User: Here are a bacterial PQQ-binding-like beta-propeller repeat protein and a 94-residue minibinder.

Target: MTMEEQPKRAAPKPVAPVEIDQVRYEVVRRARARGFGQDGGVIAAIDLATGKELWTLVVYRTAHDKNEERDVQERYITRLSPANDHAALRVEDEARRAFLVDLKTREVSQADEK

Starting design: SANDMSAKQAANMIMSMVNNFELSSKAVKEMKKIVKKLSDKKLKKIVADLQKDEEGNLSSPKDQKKALMKAFEKNLSKKELKKAKKILDKHLSQ

Predicted complex (target, then binder):
């Protein structure tokens, strides 16, 4: 595959944002270009009233690579949903992992797969 | 805001910013050790300063690093700051 012809991975499918308490949580697009060191696994919290990006969070680190096959290593987020009575954001990736992000502290923990 | 964040919550918020940086696992662990040893008062002051500096710190890891370093310079001892700066500067110079 590598030295042969290789198709690039298709662009990740759009992920519906989640709105809680005047904040919109969405996947950051092109996060590597923004300096996060990876394209997948980054979310943003956006103030609905102003459109201002309040914070970003790398939910999980993928391989830190300088010269490696980064597109093979990328793990993209596939779904965002509210959790824990809207106190957390559930983040699912294409590797079938699930994470919970505490929306007050931004602490990340793993959740069970569903 | 009323700064009702606990010291533990403040430490977690600081580390969430650090996790945005392109740092090695070792560097993140070293930074966590520094943050864990900070007094509750310092932790809360650092977060308060970060929240006051909202205008310039929204989106990029580079701007977030600058904001965090500014808050550290205001609130850490010389010894603490030297350690934190070594960690961040090693991963800022390219």
């Amino acid at each position: 595959m590598t030295m042969e012809e290789q198709p690039k991975r298709a662009a990740p499918k759009p992920v519906a944002p989640v709105e809680i308490d005047q904040v919109r949580y969405e996947v950051v697009r092109r996060a590597r270009a923004r300096g996060f060191g990876q394209d997948g696994g980054v979310i943003a919290a956006i103030d609905l009233a102003t459109g201002k990006e309040l914070w970003t969070l790398v939910v999980y680190r993928t391989a830190h690579d300088k010269n490696e096959e980064r597109d093979v290593q990328e793990r993209y987020i596939t779904r965002l949903s509210p959790a824990n009575d809207h106190a957390a954001l559930r983040v699912e990736d294409e590797a079938r992992r699930a994470f919970l992000v505490d929306l007050k502290t931004r602490e990340v923990s793993q959740a069970d797969e569903k | 805001s009323a700064n009702d964040m606990s010291a533990k919550q403040a430490a977690n918020m600081i580390m969430s910013m650090v996790n945005n940086f392109e740092l090695s696992s070792k560097a993140v662990k070293e930074m966590k050790k520094i943050v864990k040893k900070l007094s509750d008062k310092k932790l809360k002051k650092i977060v308060a300063d970060l929240q006051k500096d909202e205008e310039g710190n929204l989106s990029s890891p580079k701007d977030q690093k600058k904001a965090l370093m500014k808050a550290f310079e205001k609130n850490l001892s010389k010894k603490e700051l030297k350690k934190a700066k070594k960690i961040l500067d090693k991963h800022l110079s390219q």

How does the binder sit?

Model: Every structure and outcome here is computed from modelled interfaces, not measured. The binder's first helix lies along target K104 to E107, and near its end binder N20 hydrogen-bonds to the backbone of target T56 and V58. Further along the binder, L58 rests on target K52 and E53, S59 makes a backbone hydrogen bond to target R34, P61 sits against target G35 and F36, and Q64 hydrogen-bonds to target T56.

User: Take that as the working design. Does mutating its E to A at position 22 undermine what it does well?

Model: No, it is predicted to keep pace. Binder E22 only grazes target G37 and R61, and alanine does much the same, although the pose shifts. The working design stays.

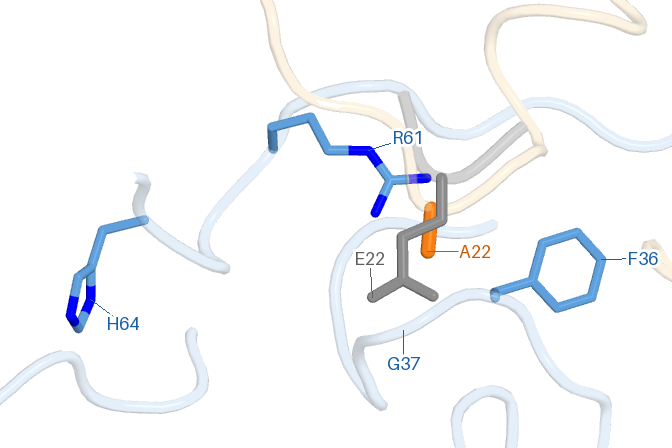
E to A at position 22 near target G37 and R61, with the old side chain gray, the new orange and the target blue. These views use one predicted model apiece and draw its polar contacts as dashes; the description keeps to bonds found in a majority of the models.

User: Do L to T at position 58 and S to A at position 59 strengthen binding?

Model: No, predicted binding gets far weaker. The original loop residues touch target K52, E53 and R34, whereas the mutant finds no reliable placement. Either mutation could be responsible.

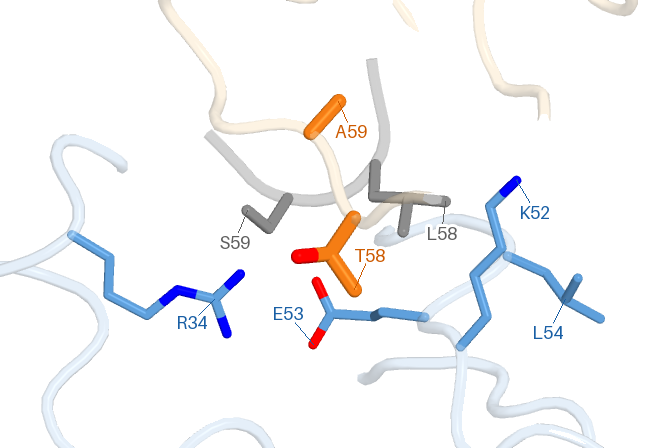
Mutations at 58 and 59, overlaid on the earlier pose near target R34 and E53.

User: Do E to K at position 55, S to E at position 60 and H to N at position 91 make a weaker binder?

Model: Yes, weaker in the prediction. The original residues contribute at most light touches on target K52 and R34, and the mutant's pose is uncertain, so contacts don't explain the loss.

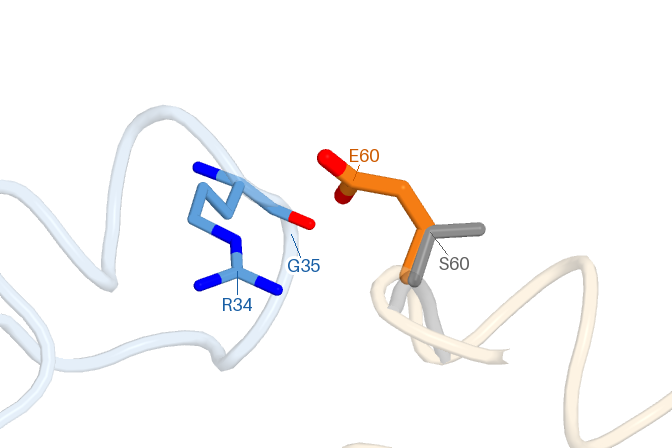
S to E at position 60, overlaid on the earlier pose near target R34.

User: Evaluate L to A at position 58 with Q to I at position 64.

Model: Predicted affinity falls sharply, with no dependable pose. Alanine offers less surface to target K52 and E53, and isoleucine cannot reproduce glutamine's hydrogen bond to target T56. Both may matter.

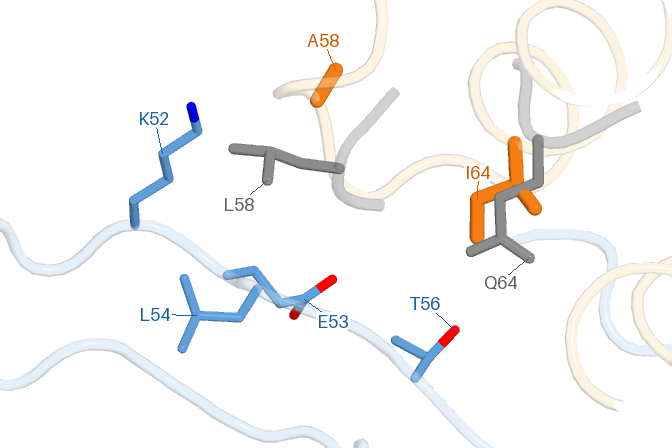
Mutations at 58 and 64, overlaid on the earlier pose near target E53 and T56.

User: I need at least the working design's affinity. Do M to L at position 13, E to K at position 55 and S to E at position 60 clear that bar?

Model: Yes, they are predicted to surpass it by far, and this becomes the working design. Binder L13 lies against target T105, where methionine met R106. Binder E60 forms a salt bridge with target R34, and binder E54 gains one with target R106, while binder K55 hardly engages. The mutations at 55 and 60 also appear in the weaker mutant with N91, so their value seems to depend on context.

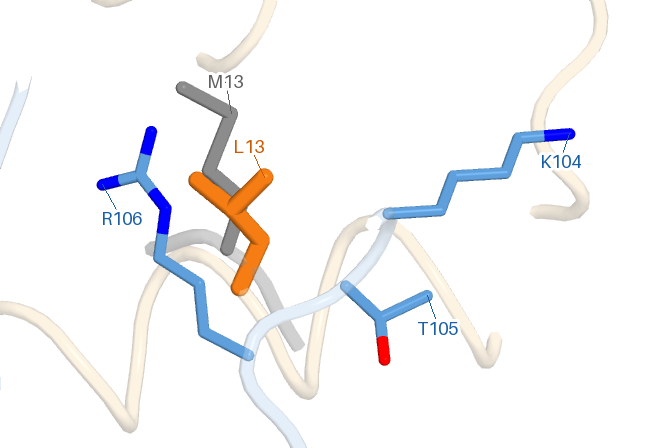
M to L at position 13 beside target T105 and R106.

User: Do N to D at position 20, E to L at position 22 and K to V at position 55 undermine the working design?

Model: Yes, severely in the prediction, and no pose is trustworthy. Binder N20 hydrogen-bonds to the backbone of target T56 and V58. Aspartate lacks its donor group, a plausible cause, though the other mutations may contribute.

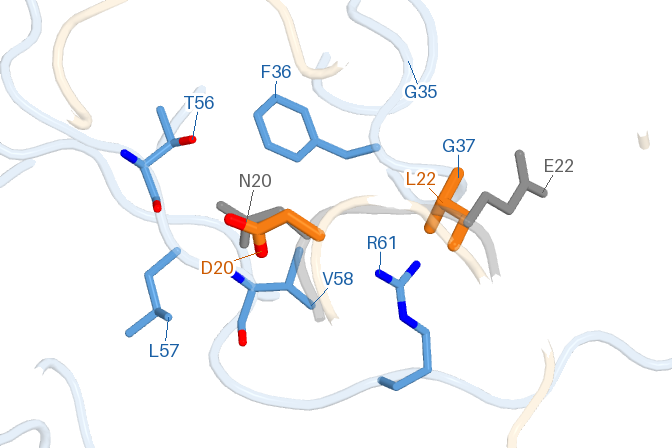
Mutations at 20 and 22, overlaid on the earlier pose near target G37, T56 and V58.

User: Do N to D at position 19, N to E at position 20 and E to F at position 60 strengthen binding?

Model: No, expected binding is much weaker, and the placement is unresolved. The mutant gives up both the amide of binder N20 and the charge that pairs with target R34.

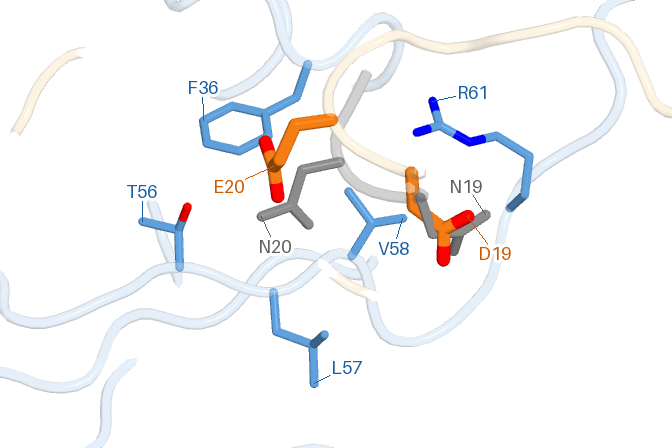
Mutations at 19 and 20, overlaid on the earlier pose near target V58 and R61.

User: Do V to R at position 28 and N to G at position 57 make a weaker binder?

Model: No, a stronger one by prediction, and both are carried forward. Neither original residue has a steady target contact. Binder G57 now brushes target K52 to L54, and binder L58 gains a backbone hydrogen bond with target L54, perhaps because glycine frees the loop. Binder R28 approaches the like-charged target R61, and binder E60 loses packing on target R34. Neither mutation can be credited alone.

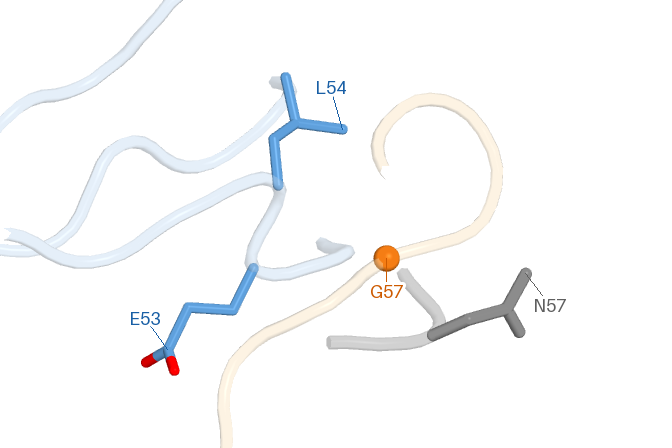
N to G at position 57 beside target E53 and L54.

User: Evaluate E to Q at position 22 with K to E at position 55.

Model: Computed affinity drops steeply, and the mutant has no convincing pose. Binder E22 rests on target G37 and binder K55 just reaches target L54, modest contacts that leave the loss unexplained.

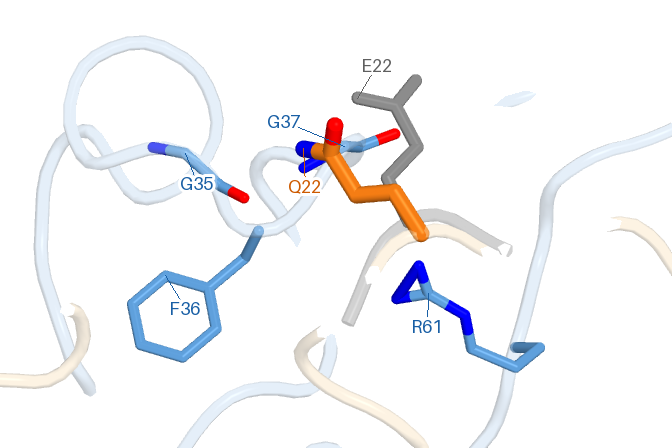
E to Q at position 22, overlaid on the earlier pose near target G37.

User: Do L to Q at position 13 and E to W at position 22 at least match the working design?

Model: No, they are predicted to fall far short. Binder Q13 meets target R106 instead of T105, and binder W22 spreads across target G37, Q38 and R61. Meanwhile binder N19 and N20 each lose a hydrogen bond to the target backbone, suggesting that the new contacts displace more useful ones.

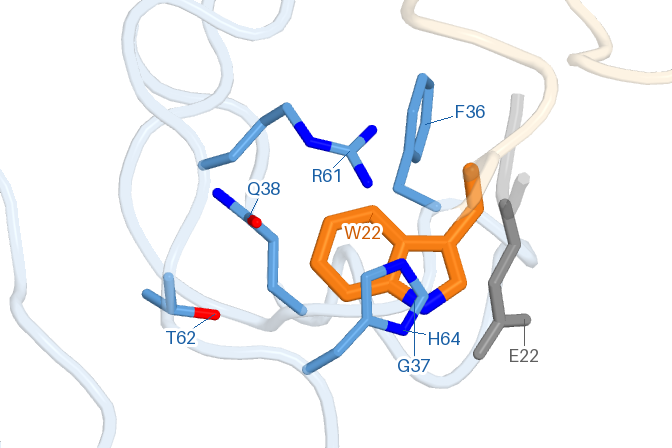
E to W at position 22 beside target G37, Q38 and R61.

User: Does K to M at position 65 undermine the working design?

Model: No, it builds on it in the prediction and is kept. Neither side chain, in the binder's fourth helix, touches the target steadily, so contacts don't account for the gain.

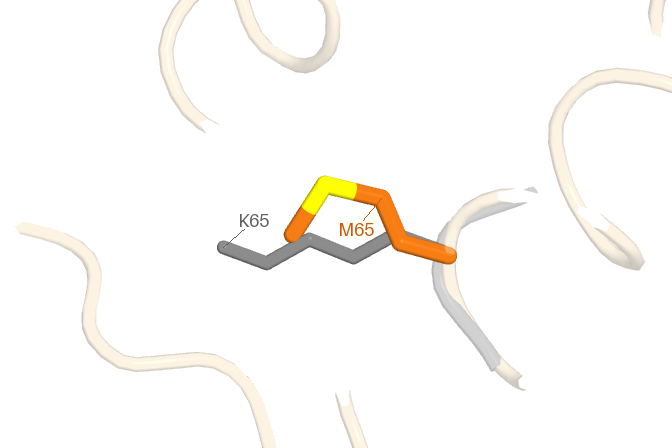
K to M at position 65, with no target residue close enough to draw.

User: Do D to E at position 4, E to Q at position 22 and E to R at position 54 strengthen binding?

Model: No, modelled binding is far weaker. Binder Q22 still rests on target G37, and position 4 loses only a faint contact. Binder R54, however, gives up glutamate's packing on target W55 and salt bridge with target R106, making charge reversal the likeliest cause. Binder L58 and S59 also lose hydrogen bonds.

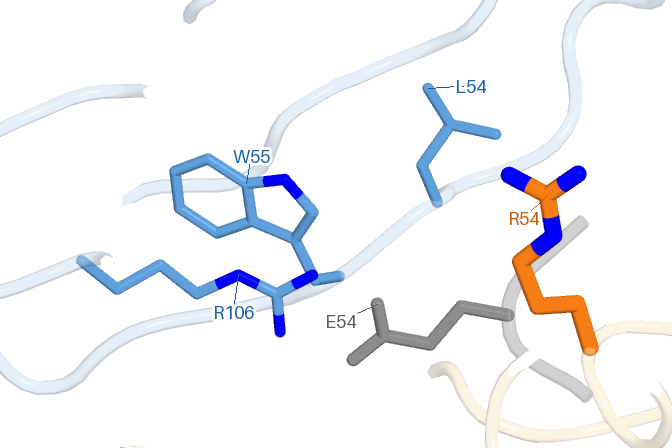
E to R at position 54 near target W55 and R106.

User: Does Q to I at position 9 make a weaker binder?

Model: No, predicted binding is about unchanged. Either side chain lies against target T105, so the amide seems dispensable. New contacts between binder S25 and target H64 bring no clear benefit, and Q9 stays.

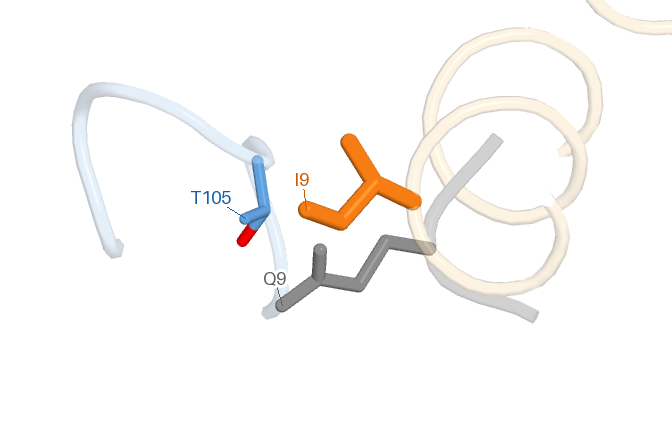
Q to I at position 9 beside target T105.

User: Evaluate N to H at position 20 with E to I at position 60.

Model: Expected affinity decreases greatly. Binder H20 leans on target L57 but lacks asparagine's hydrogen bonds to the backbone of target T56 and V58. Binder I60 cannot form the salt bridge with target R34. New contacts along the first helix apparently don't compensate.

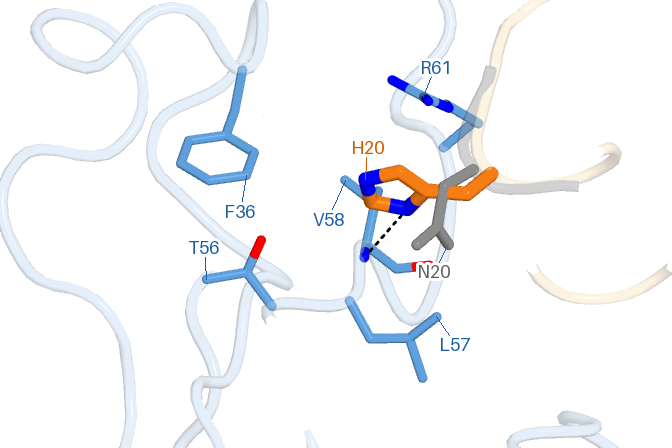
N to H at position 20 near target T56 to V58, with the old binder overlaid on the new pose.

User: Do Q to N at position 9 and S to A at position 59 hold the working design's level?

Model: No, the prediction falls well below it, without a credible pose. Binder S59 now hydrogen-bonds to target E53, which alanine's side chain cannot do. The shorter asparagine may also reach target T105 less well.

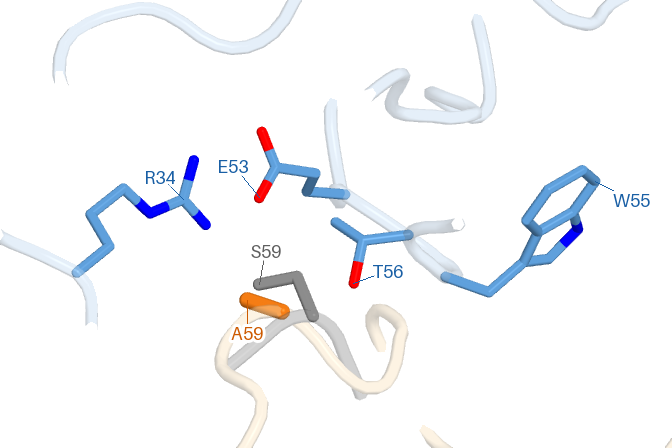
S to A at position 59, overlaid on the earlier pose near target E53 and T56.

User: Does L to V at position 58 undermine the working design?

Model: Yes, it is predicted to. Binder L58 pairs backbone to backbone with target E53 and L54, whereas valine merely skims them, and binder E54 comes off target W55. The side chain probably helps set the loop's shape.

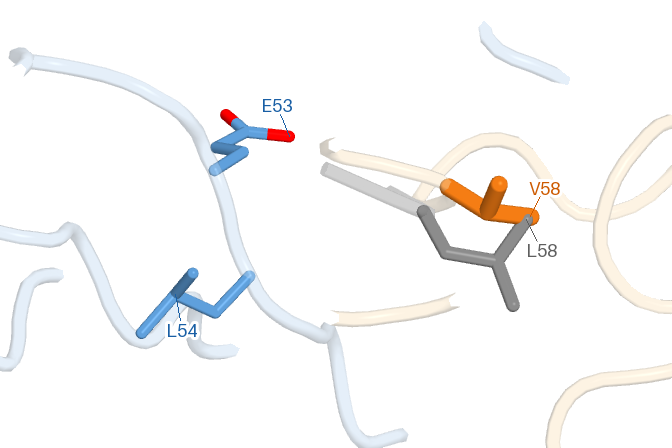
L to V at position 58 beside target E53 and L54.

User: Does E to I at position 54 strengthen binding?

Model: No, computed binding weakens greatly. Isoleucine loses the salt bridge with target R106 and, though hydrophobic, the packing on target W55. Binder L58 also loses its backbone bond with target E53. Together with the arginine mutant, this points to a need for glutamate's charge and reach.

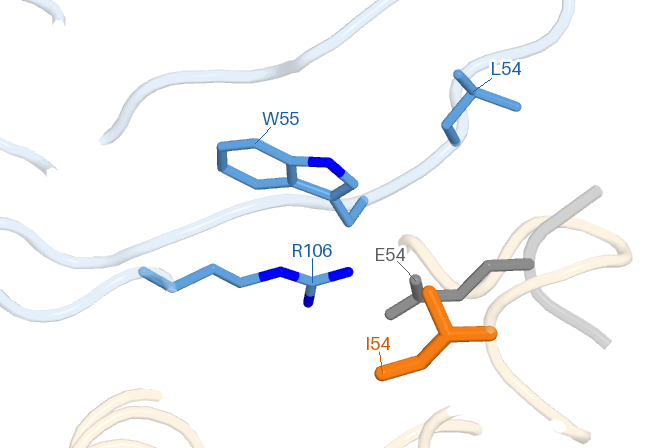
E to I at position 54 near target W55 and R106.

User: Does S to D at position 59 make a weaker binder?

Model: Yes, far weaker by prediction, with no settled pose. Serine can donate a hydrogen bond to target E53, while aspartate would bring a like charge. Both alanine and aspartate lack that hydroxyl, which may be the common problem.

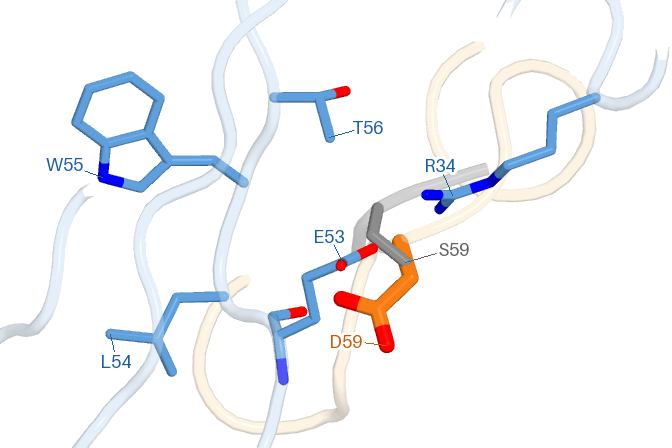
S to D at position 59, overlaid on the earlier pose near target E53.

User: Evaluate S to K at position 16, G to N at position 57 and L to F at position 58.

Model: Predicted affinity drops heavily. Binder K16 gains a salt bridge with target E107, but binder N57 scarcely reaches target E53, and binder F58 loses leucine's backbone pairing. Binder L13, N20 and E54 lose packing too. The disturbed loop probably outweighs the new bridge.

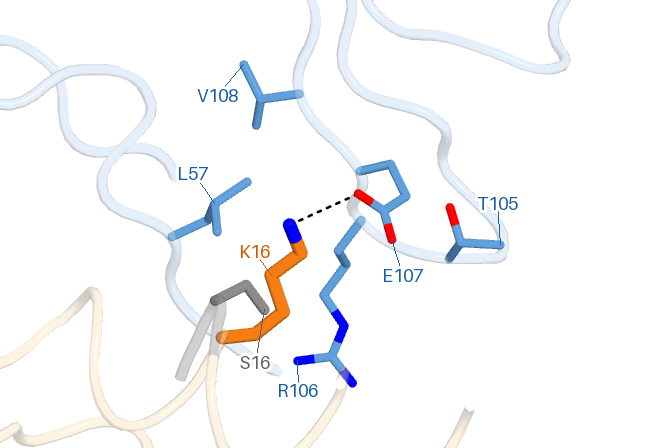
S to K at position 16 beside target R106 and E107.

User: Which design is best overall?

Model: The working design with L13, R28, K55, G57, E60 and M65. It is predicted to bind far better than the start, with a confidently modelled interface.

Final design: SANDMSAKQAANLIMSMVNNFELSSKARKEMKKIVKKLSDKKLKKIVADLQKDEKGGLSEPKDQMKALMKAFEKNLSKKELKKAKKILDKHLSQ

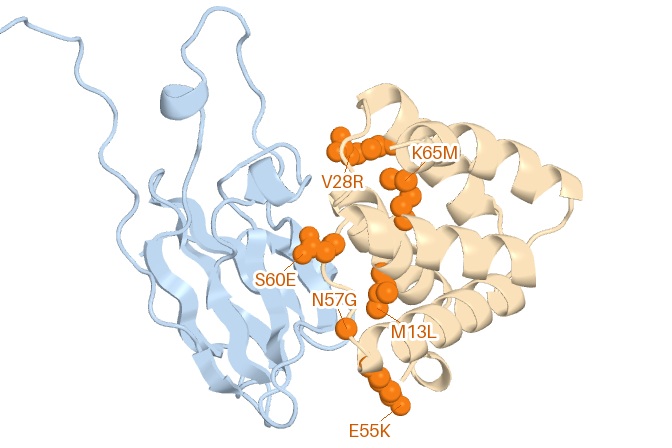
The final complex, target pale blue and binder pale orange, with side chains that differ from the start as orange spheres.

User: What does this target want from a binder?

Model: The predictions favor hydrogen bonds along the exposed edge of target E53 to V58, flanked by salt bridges. On the binder, that means asparagine at 20 for the backbone of target T56 and V58, leucine at 58 for backbone pairing, and serine at 59 for target E53, perhaps helped by glycine at 57. Binder glutamates at 54 and 60 meet target R106 and R34. Binder L13 and either glutamine or isoleucine at 9 cover target T105, and binder Q64 bonds to target T56. Methionine at 65 is favored without direct contact.

The clearest things to avoid are isoleucine at 54, valine at 58 and aspartate at 59. Replacing binder N20 or placing tryptophan at 22 also looks unfavorable, though that evidence comes only from combined mutations.